Sulfur Reduction Protein DsrE and a Small Helical Binder: Reading an Interface Swap by Swap

Let's begin with an arginine. It stands on a helix of the archaeal sulfur reduction protein DsrE, our target, and it brings a positive charge to a site otherwise rich in greasy side chains. The binder facing it is a 91-residue minibinder. Structures and outcomes alike are computed, not measured: a structure prediction model scores each interface, and every effect on binding is judged from that.

The target reads: MVKEQKALACMLFSGPYGSQDADIMARIAERALDMGYGVKIFLYGDGVHAQMSGQRPKAFFNVGDALERIAKKGGNIKSCVRCSEARGYLDGGYDDDNERYISSKSLDAVRIYSLYGFIDMIKDAHTILTFGST
The starting binder reads: QRYFDLDDEKADLIVEQAMEFRIFALQAIQYAEGGPGLSPEEIERFKAEAQRLLERLQEFGRNGDPDSEEAERLIQELARFNRRVVRAVSQ

Folding the sequences together gives this model.
């Protein structure tokens, strides 16, 4: 096997702007990408709100813009389907062919996934960081 | 209360330490740098627990069934672990 890039996995449990958890997670994740590490992010619980489209904070670090940059740099960002459904994000049905949920309310950078997204994140991660609490 | 503005140098240090310790609750790092912090004994216990949790997570990731209740239990255990660390740092 080729010597693979070490990956940082990030779990976010709380939403943006009520605490700095999403802010700090996004800054650390983007720096890890810039340093040459892989990045995988899984949004869980209230953390799924970091995926909300249209984030326009006046005085806070823009978490949505940061997630878009992370994805463009090759970060893999997924959110829990059960958590997203409970919070109203599943408005576009289910894509049976790709086993994925569709949302017009989620950033393009983020994919709503079953727990296969969690499995994919943890199996090869070098380290796991957690942000926020439930 | 105070907005923590994480500059690139501090973020790089956090990444380096996270890669060294392999699993680590970010809130503990933040509070140890700017608040009452954890005792050395508490830090040792949390690091050991974090290492055991990482090992369980990665074994599950290689061999586990994502449709099983174990996947949900492991996620909840991560959330509970993080909550415990945050509470300990905040006292």
């Amino acid at each position: 096997m080729v010597k693979e890039q070490k990956a940082l996995a990030c779990m976010l449990f709380s939403g943006p702007y009520g605490s700095q958890d999403a802010d700090i997670m996004a800054r650390i994740a983007e720096r890890a990408l810039d340093m040459g590490y892989g990045v995988k992010i899984f949004l869980y619980g209230d953390g799924v709100h970091a995926q909300m489209s249209g984030q326009r904070p006046k005085a806070f670090f823009n978490v949505g813009d940061a997630l878009e940059r992370i994805a463009k740099k090759g970060g893999n960002i997924k959110s829990c389907v059960r958590c997203s459904e409970a919070r109203g994000y599943l408005d576009g049905g289910y894509d049976d062919d790709n086993e994925r949920y569709i949302s017009s309310k989620s950033l393009d950078a983020v994919r709503i996934y079953s727990l296969y997204g969690f499995i994919d994140m943890i199996k090869d991660a070098h380290t796991i960081l957690t942000f926020g609490s439930t | 209360q105070r907005y923590f503005d994480l500059d690139d140098e501090k973020a790089d240090l956090i990444v380096e330490q996270a890669m060294e310790f392999r699993i680590f609750a970010l809130q503990a790092i933040q509070y140890a740098e700017g608040g009452p912090g954890l005792s050395p004994e508490e830090i040792e216990r949390f690091k050991a627990e974090a290492q055991r949790l990482l090992e369980r997570l990665q074994e599950f990731g290689r061999n586990g069934d994502p449709d099983s209740e174990e996947a949900e239990r492991l996620i909840q255990e991560l959330a509970r672990f993080n909550r415990r660390v945050v509470r300990a740092v905040s006292q």

That arginine is the target's Arg31. In the starting model, Asp12 on the binder's helix 1 forms a salt bridge with it. Nearby, helix 1 covers the target's Ile28, Ala32 and Met35. Binder helices 3 and 4 lie over Phe118, Ile119 and Ile122, and over Phe13, Tyr44 and Thr130. I compare each trial with the reference, the best design so far, which at first is the starting binder.

Trial 1 combines four swaps: Ala11→Leu on helix 1, Gln30→Leu on helix 2, Gly61→Ala on helix 3 and Arg83→Gln on helix 4. The interface is predicted to be about as stable as before, so the reference stays. Ala11 touches only the target's Arg31, while Leu11 also reaches Arg27 and Ile28. Leu30 gains the target's Ile24, Ala61 sits more firmly on Ile122 and Lys123, and residue 83 keeps Ser133. The contacts grow, and they don't explain why the prediction stands still.

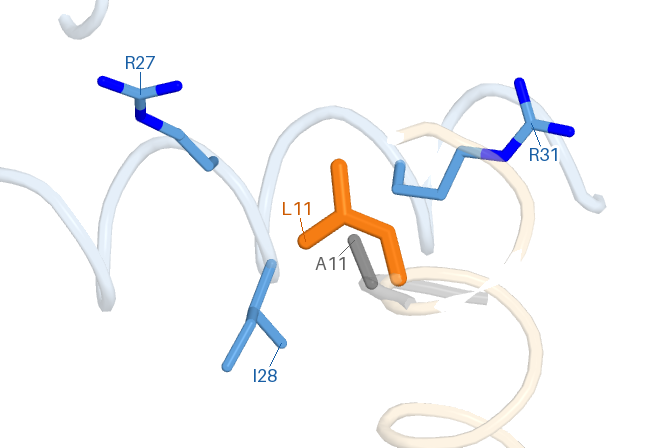
Ala11→Leu in close-up, with the old side chain gray, the new one orange, and the target's Arg27, Ile28 and Arg31 blue. Each close-up shows one of several predicted models, with close polar atoms joined by dashes; the text follows the consensus of the predictions, so the two can differ.

Trial 2 is Ala11→Leu alone. With it in the sequence, predicted affinity is essentially unchanged, and the reference stays. Leu11 again spreads over the target's Arg27, Ile28 and Arg31. Meanwhile the binder's Leu6 lets go of Arg27, and Asp12 loses Met35. Perhaps these small gains and losses offset each other.

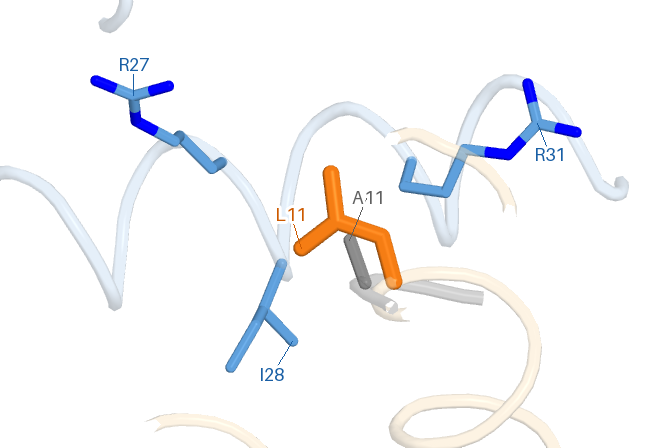
Ala11→Leu as a single swap, beside the target's Arg27, Ile28 and Arg31.

Trial 3 pairs Pro66→Lys, in the loop before helix 4, with Leu74→Ala on that helix. The pair is predicted to leave the binder about as potent as the reference, which stays. Pro66 rests on the target's Tyr116 and Ile119; Lys66 keeps only Tyr116. Leu74 has no steady contact, whereas Ala74 meets Phe118, and the binder's Ala71 picks up Ile119. My inference is that the nonpolar contact lost at 66 is made up nearby.

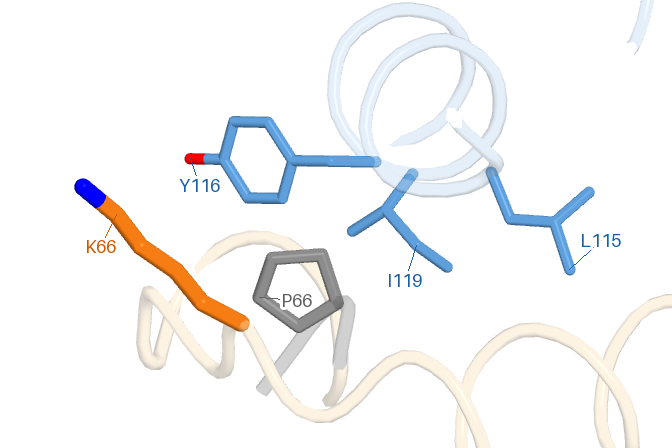
Pro66→Lys, with the target's Leu115, Tyr116 and Ile119.

Trial 4 pairs Leu57→Phe with Phe60→Ile, both on helix 3. The way I see it, this is a predicted loss for binding, and a plain one; the reference stays. Leu57 packs against the target's Ile122, and Phe57 adds Phe118 and Ile119. Ile60 still covers Ile119, as Phe60 does. More contact, then, but a worse prediction: the bulkier ring at 57 may fit poorly, though the pair can't tell us which swap matters.

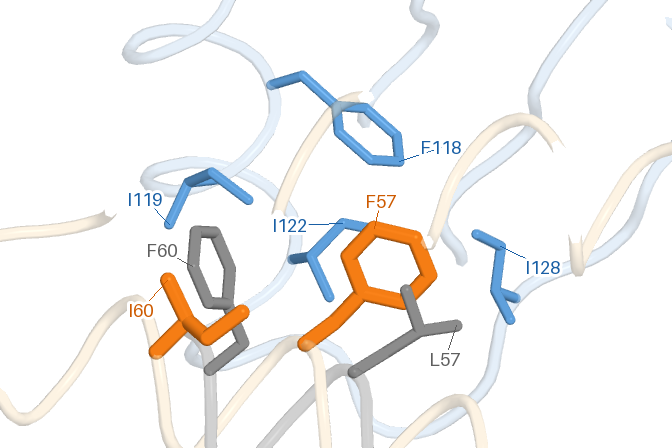
Leu57→Phe and Phe60→Ile, with the target's Phe118, Ile119, Ile122 and Ile128.

Trial 5 pairs Leu57→Lys on helix 3 with Ile75→Thr on helix 4. The interface is predicted to be far less stable, and the reference stays. Leu57 sits on the target's Ile122, and Ile75 on Met11, Phe13, Tyr44 and Phe118. With both replaced, the model no longer settles on a reliable arrangement, so there are no new contacts to read. A likely reason is that a charge and a hydroxyl suit this greasy surface badly.

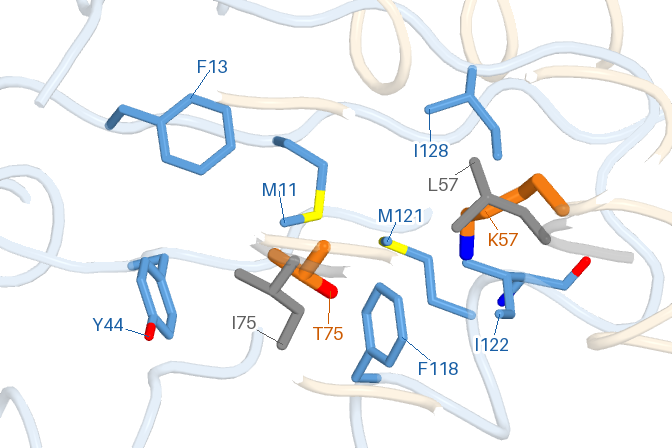
Leu57→Lys and Ile75→Thr, laid onto the earlier design's pose, with the target's Met11, Phe13, Tyr44, Phe118, Met121, Ile122 and Ile128.

Trial 6 is Asp12→Asn on helix 1, facing our opening arginine. Predicted affinity is about the same, and the reference stays. Asp12 has its salt bridge to the target's Arg31 and also touches Met35. Asn12 gives up the charge and Met35, but hydrogen-bonds to Arg31 and packs against it. That hydrogen bond may be enough to compensate.

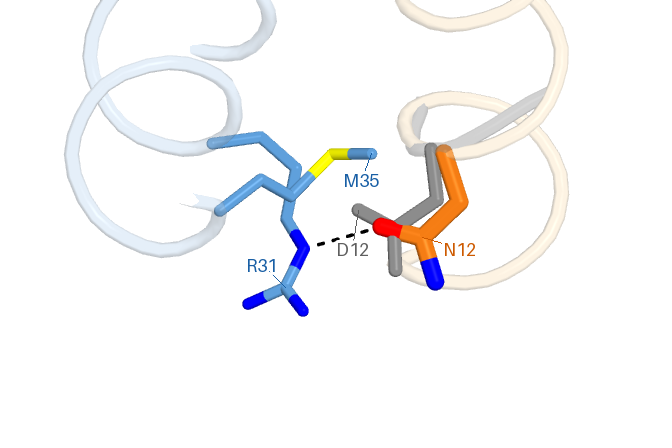
Asp12→Asn, with the target's Arg31 and Met35.

Trial 7 pairs Gln27→Tyr on helix 2 with Ser90→Gln near the end of helix 4. The pair is predicted to make the binder more potent than the reference, so both swaps are carried forward. Yet neither position has a steady target contact before or after. The contacts offer no explanation, and nothing here says which swap helps.

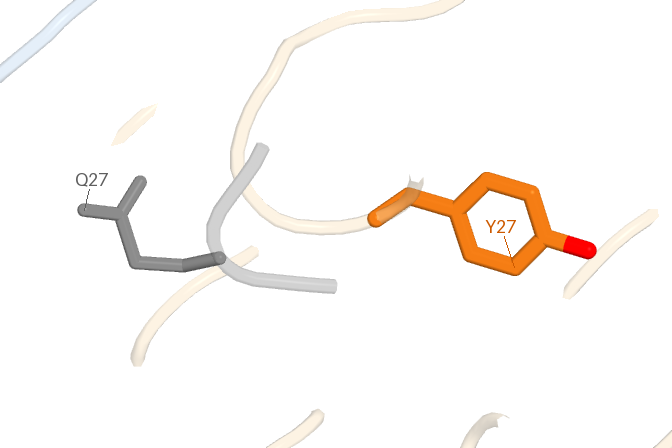
Gln27→Tyr, with the old binder laid onto the new pose and no target residue close enough to be drawn.

Trial 8 pairs Phe60→Ile on helix 3 with Asn82→Asp on helix 4. The way I see it, this is a plain predicted loss for binding, and the reference stays. Phe60 packs on the target's Ile119, which Ile60 just grazes. Asn82 bonds to Thr130 and, through its side chain, to the backbone of Gly132; Asp82 keeps Thr130 but exchanges Gly132 for Ser133. The binder's Glu72 also loses its hydrogen bond to Tyr44. The smaller side chain at 60 may contribute, but the two swaps aren't separated.

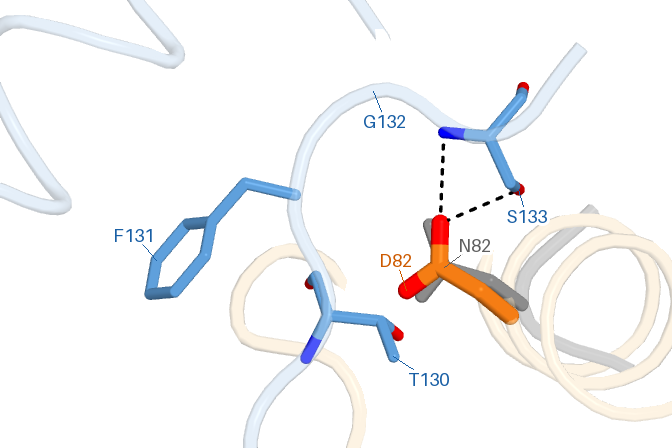
Asn82→Asp, with the target's Thr130, Phe131, Gly132 and Ser133.

Trial 9 is Ala79→Met on helix 4. The interface is predicted to be more stable, and Met79 joins the reference. Ala79 touches the target's Phe13 and Thr134. Met79 keeps Phe13, leaves Thr134 and reaches Tyr44. Around it, the binder's Leu78 gains Met11, although Ile75 gives up Phe13. This swap stands alone, so the gain belongs to it, plausibly because a longer nonpolar side chain suits two aromatic neighbors.

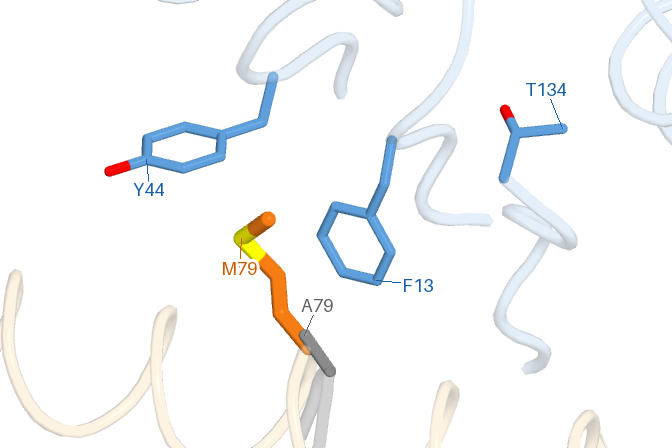
Ala79→Met, with the target's Phe13, Tyr44 and Thr134.

Trial 10 pairs Arg62→Ile at the end of helix 3 with Leu78→Phe on helix 4. With both in the sequence, predicted affinity is much lower, and the reference stays. Arg62 only brushes the target's Lys123, and Ile62 has no steady contact. Leu78 nestles among Met11, Phe13 and Thr130; Phe78 holds Thr130 and finds Ile128, but loses Met11 and Phe13. The larger ring probably doesn't fit where leucine does, though Arg62→Ile could share the blame.

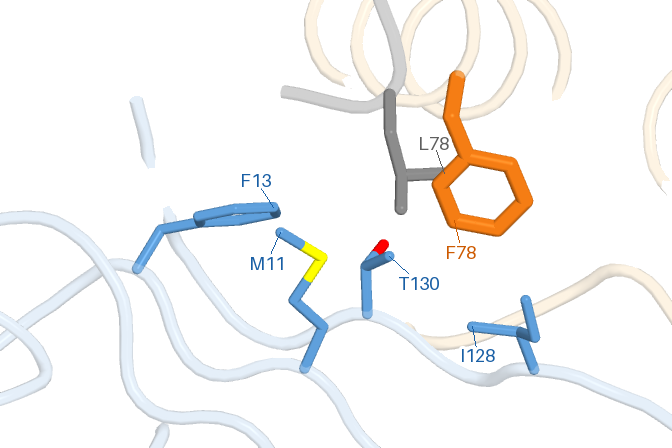
Leu78→Phe, with the target's Met11, Phe13, Ile128 and Thr130.

Trial 11 brings four swaps: Val15→Ile on helix 1, Arg22→Pro and Ala25→Pro in the stretch between helices 1 and 2, and Gly61→Ala on helix 3. Together they are predicted to make the binder more potent than the reference, and all four are carried forward. Ile15 keeps the target's Ile28, Ala32, Met35 and Tyr37 and adds Arg31. Pro22 loses the arginine side chain's bond to the backbone of His126, but its own backbone now bonds with Ile128 as well as Thr127. Pro25 barely meets Thr130, while Ala61 gains Ile122. Extra nonpolar surface at 15 may help, but no single swap can claim the result.

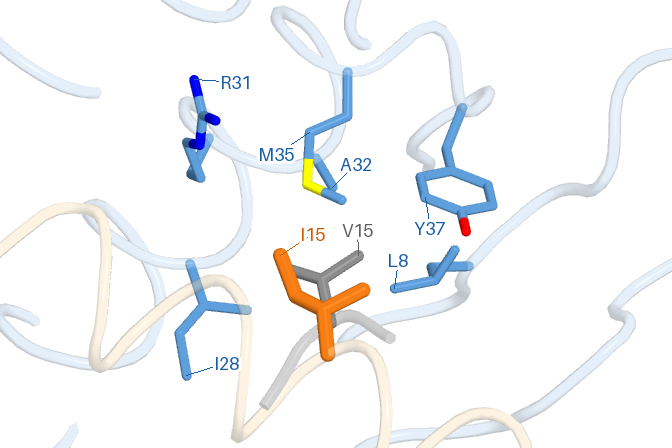
Val15→Ile, with the target's Leu8, Ile28, Arg31, Ala32, Met35 and Tyr37.

Trial 12 pairs Asp67→Gln, in the loop before helix 4, with Gln76→Val on that helix. The way I see it, this is a predicted non-event for binding, and the reference stays. Asp67 only skims the target's Tyr116, and Gln67 has no steady contact. Gln76 hydrogen-bonds to Tyr44, and Val76 touches nothing steadily. That bond may simply be worth little here.

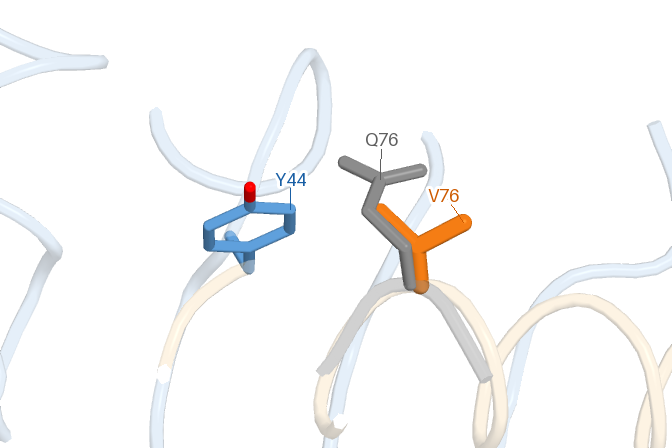
Gln76→Val, with the target's Tyr44.

Trial 13 pairs Tyr27→His on helix 2 with Gln58→Asp on helix 3. The interface is predicted to be plainly less stable, and the reference stays. Tyr27 now rests on the target's Ser133, and so does His27. Gln58's side chain hydrogen-bonds to the backbone of Ile122 and Ala125; Asp58 loses both bonds and just grazes Ile122. The shorter, charged side chain is a plausible culprit, but Tyr27→His isn't ruled out.

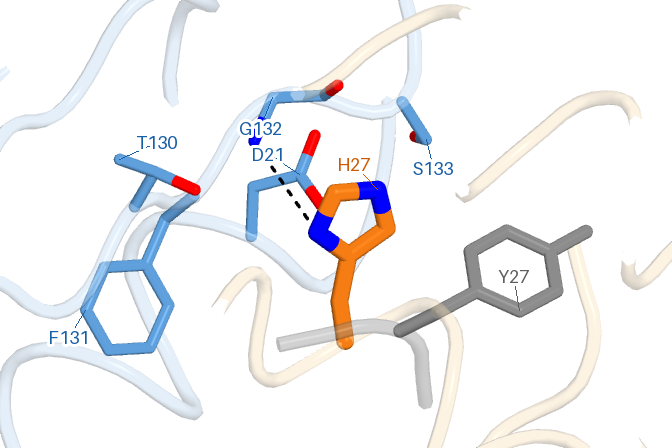
Tyr27→His, with the target's Asp21, Thr130, Phe131, Gly132 and Ser133.

Trial 14 combines Ile23→Leu and Phe24→His on the short strand, Asp67→Pro in the loop and Asn82→Leu on helix 4. Predicted affinity is far lower, and the reference stays. The whole pose shifts. Phe24's backbone pairs with the target's Ile128 and Thr130; His24 instead uses its side chain to bond to the backbone of Ile122 and Ala125. Leu23 no longer packs on Ile128, Pro67 has no steady contact, and Leu82 loses the bonds to Thr130 and Gly132. Nonpolar leucine can't replace asparagine's hydrogen bonds, which may be part of the story.

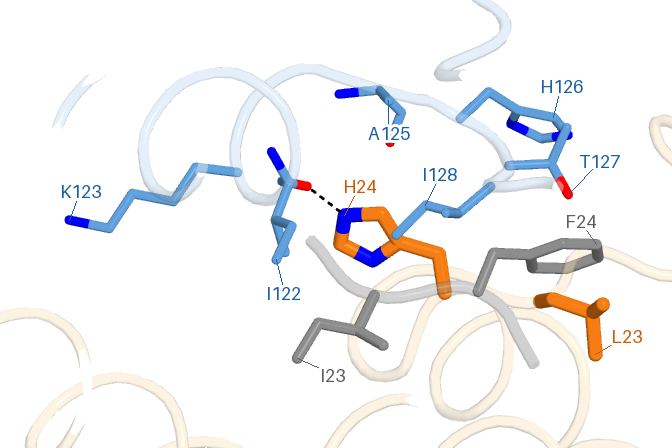
Ile23→Leu and Phe24→His, with the old binder laid onto the new pose and the target's Ile122, Lys123, Ala125, His126, Thr127 and Ile128.

Trial 15 pairs Phe24→Ile on the strand with Leu26→Val at the start of helix 2. The pair is predicted to make the binder more potent than the reference, and both swaps are carried forward. The binder's Ile24 keeps its backbone pairing with the target's Ile128 and Thr130 and adds packing on Leu129. Val26 leaves the target's own Ile24 for Leu129, while keeping Phe131 and a backbone bond with Thr130. Compact, greasy side chains seem to suit this edge, though the pair shares the credit.

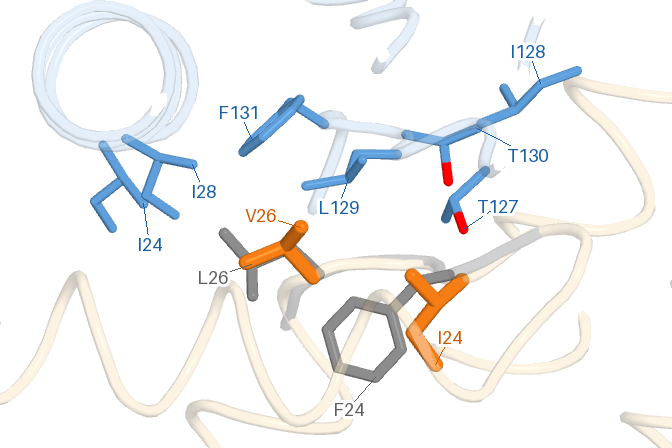
Phe24→Ile and Leu26→Val, with the target's Ile24, Ile28, Thr127, Ile128, Leu129, Thr130 and Phe131.

Trial 16 is Val86→Ser, late on helix 4. The way I see it, this is a plain predicted loss for binding, and the reference stays. Val86 lightly touches the target's Gly132 and Ser133; Ser86 keeps only a light touch on Ser133. Elsewhere, the binder's Leu78 loses Phe13, and Asp12 no longer packs on Arg31. Losing nonpolar surface may hurt, but such faint contacts explain little.

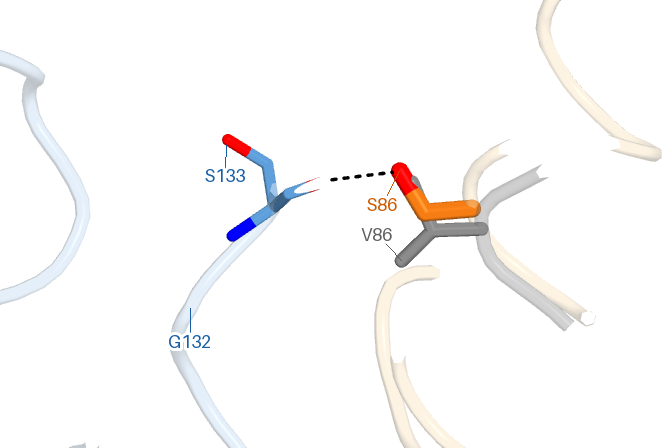
Val86→Ser, with the target's Gly132 and Ser133.

Trial 17 pairs Leu57→Gln on helix 3 with Ser68→Met at the start of helix 4. The interface is predicted to be plainly less stable, and the reference stays. Leu57 covers the target's Phe118 and Ile122, and Gln57 keeps only Ile122. Met68 gains Leu115 and Tyr116, yet the binder's Leu78 loses Phe13 and Thr130. A polar side chain at 57 is probably a poor match for Phe118, with the usual caution about a pair.

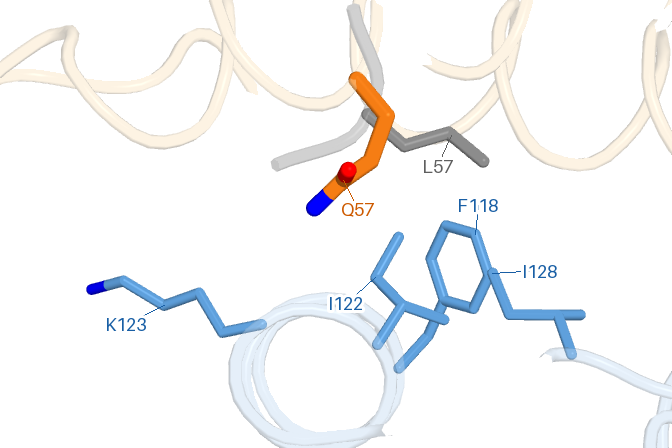
Leu57→Gln, with the target's Phe118, Ile122, Lys123 and Ile128.

Trial 18 combines Gln58→Asn and Phe60→Leu on helix 3, Pro66→His in the loop and Leu78→Asp on helix 4. Predicted affinity drops a long way, and the reference stays. Asn58 loses the side-chain bonds to the backbone of Ile122 and Ala125. Leu60 still packs on the target's Ile119, and His66 adds a hydrogen bond to Tyr116. Asp78 bonds to Thr130 but abandons Met11 and Phe13. A negative charge facing those greasy residues is a likely problem, though four swaps share this result.

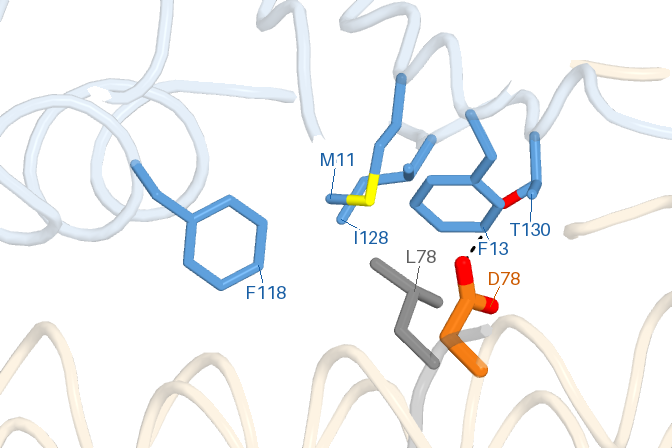
Leu78→Asp, with the target's Met11, Phe13, Phe118, Ile128 and Thr130.

Trial 19 pairs Ile23→Asn on the strand with Gln30→Asn on helix 2. The pair is predicted to make the binder plainly less potent than the reference, which stays. Ile23 packs on the target's Ile128, and Asn23 scarcely meets it. Gln30 touches the target's Ile24, and Asn30 has no steady contact. The polar swap at 23 plausibly costs greasy contact, but the two aren't tested apart.

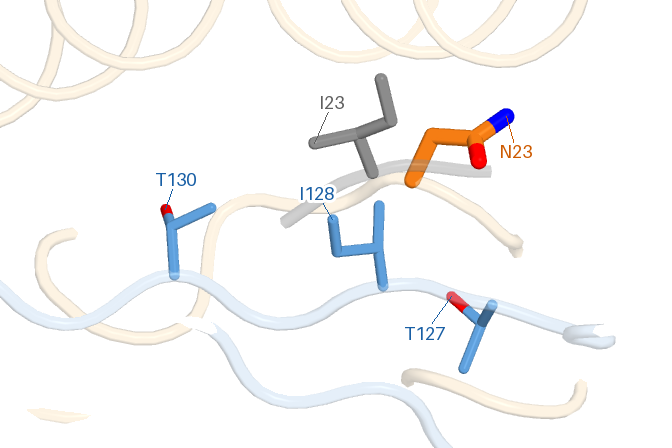
Ile23→Asn, with the target's Thr127, Ile128 and Thr130.

So the best design overall is the reference that emerges from trial 15. It carries Val15→Ile, Arg22→Pro, Phe24→Ile, Ala25→Pro, Leu26→Val, Gln27→Tyr, Gly61→Ala, Ala79→Met and Ser90→Gln, and it is predicted to bind far better than the start.

The final binder reads: QRYFDLDDEKADLIIEQAMEFPIIPVYAIQYAEGGPGLSPEEIERFKAEAQRLLERLQEFARNGDPDSEEAERLIQELMRFNRRVVRAVQQ

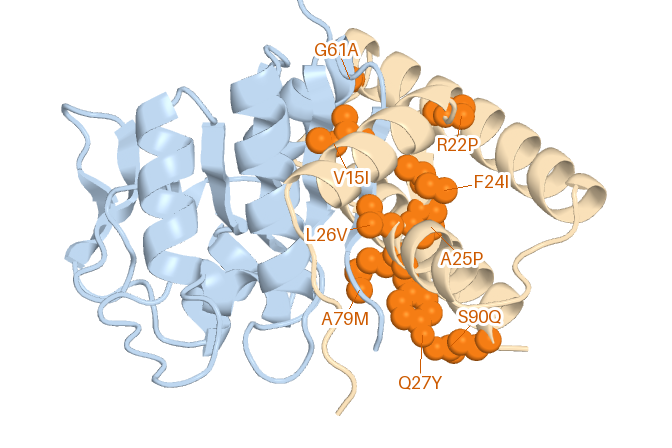
The whole final complex, with the target pale blue, the binder pale orange, and the side chains that differ from the start shown as orange spheres.

What does this target want from a binder, then, as far as the predictions go? Above all, they favor greasy side chains of the right size on helices 3 and 4. Leucine at 57 and 78 outlasts every replacement tried, whether larger, polar or charged, though always in combined trials. Phenylalanine at 60 and isoleucine at 75 hold on the same terms. Methionine at 79 has the cleanest support, as a lone swap that reaches the target's Phe13 and Tyr44. Valine at 86 also beats serine on its own, for reasons the contacts leave unclear.

Along the target's strand from Ile128 to Phe131, the predictions favor isoleucine at 23 and 24 and valine at 26, with backbone pairing kept at 24 and 26. Isoleucine at 15 belongs to a winning group, without proof of its own share. Polar side chains earn a place where they find partners: glutamine at 58 for the backbone of Ile122 and Ala125, and asparagine at 82 for Thr130 and Gly132. Their replacements all sit in losing combinations.

Facing Arg31, aspartate and asparagine at 12 come out alike, as do alanine and leucine at 11, so there is freedom there. What to avoid is charge or polarity against the greasy patch, extra bulk at 57 or 78, and the assumption that more contacts must mean tighter predicted binding.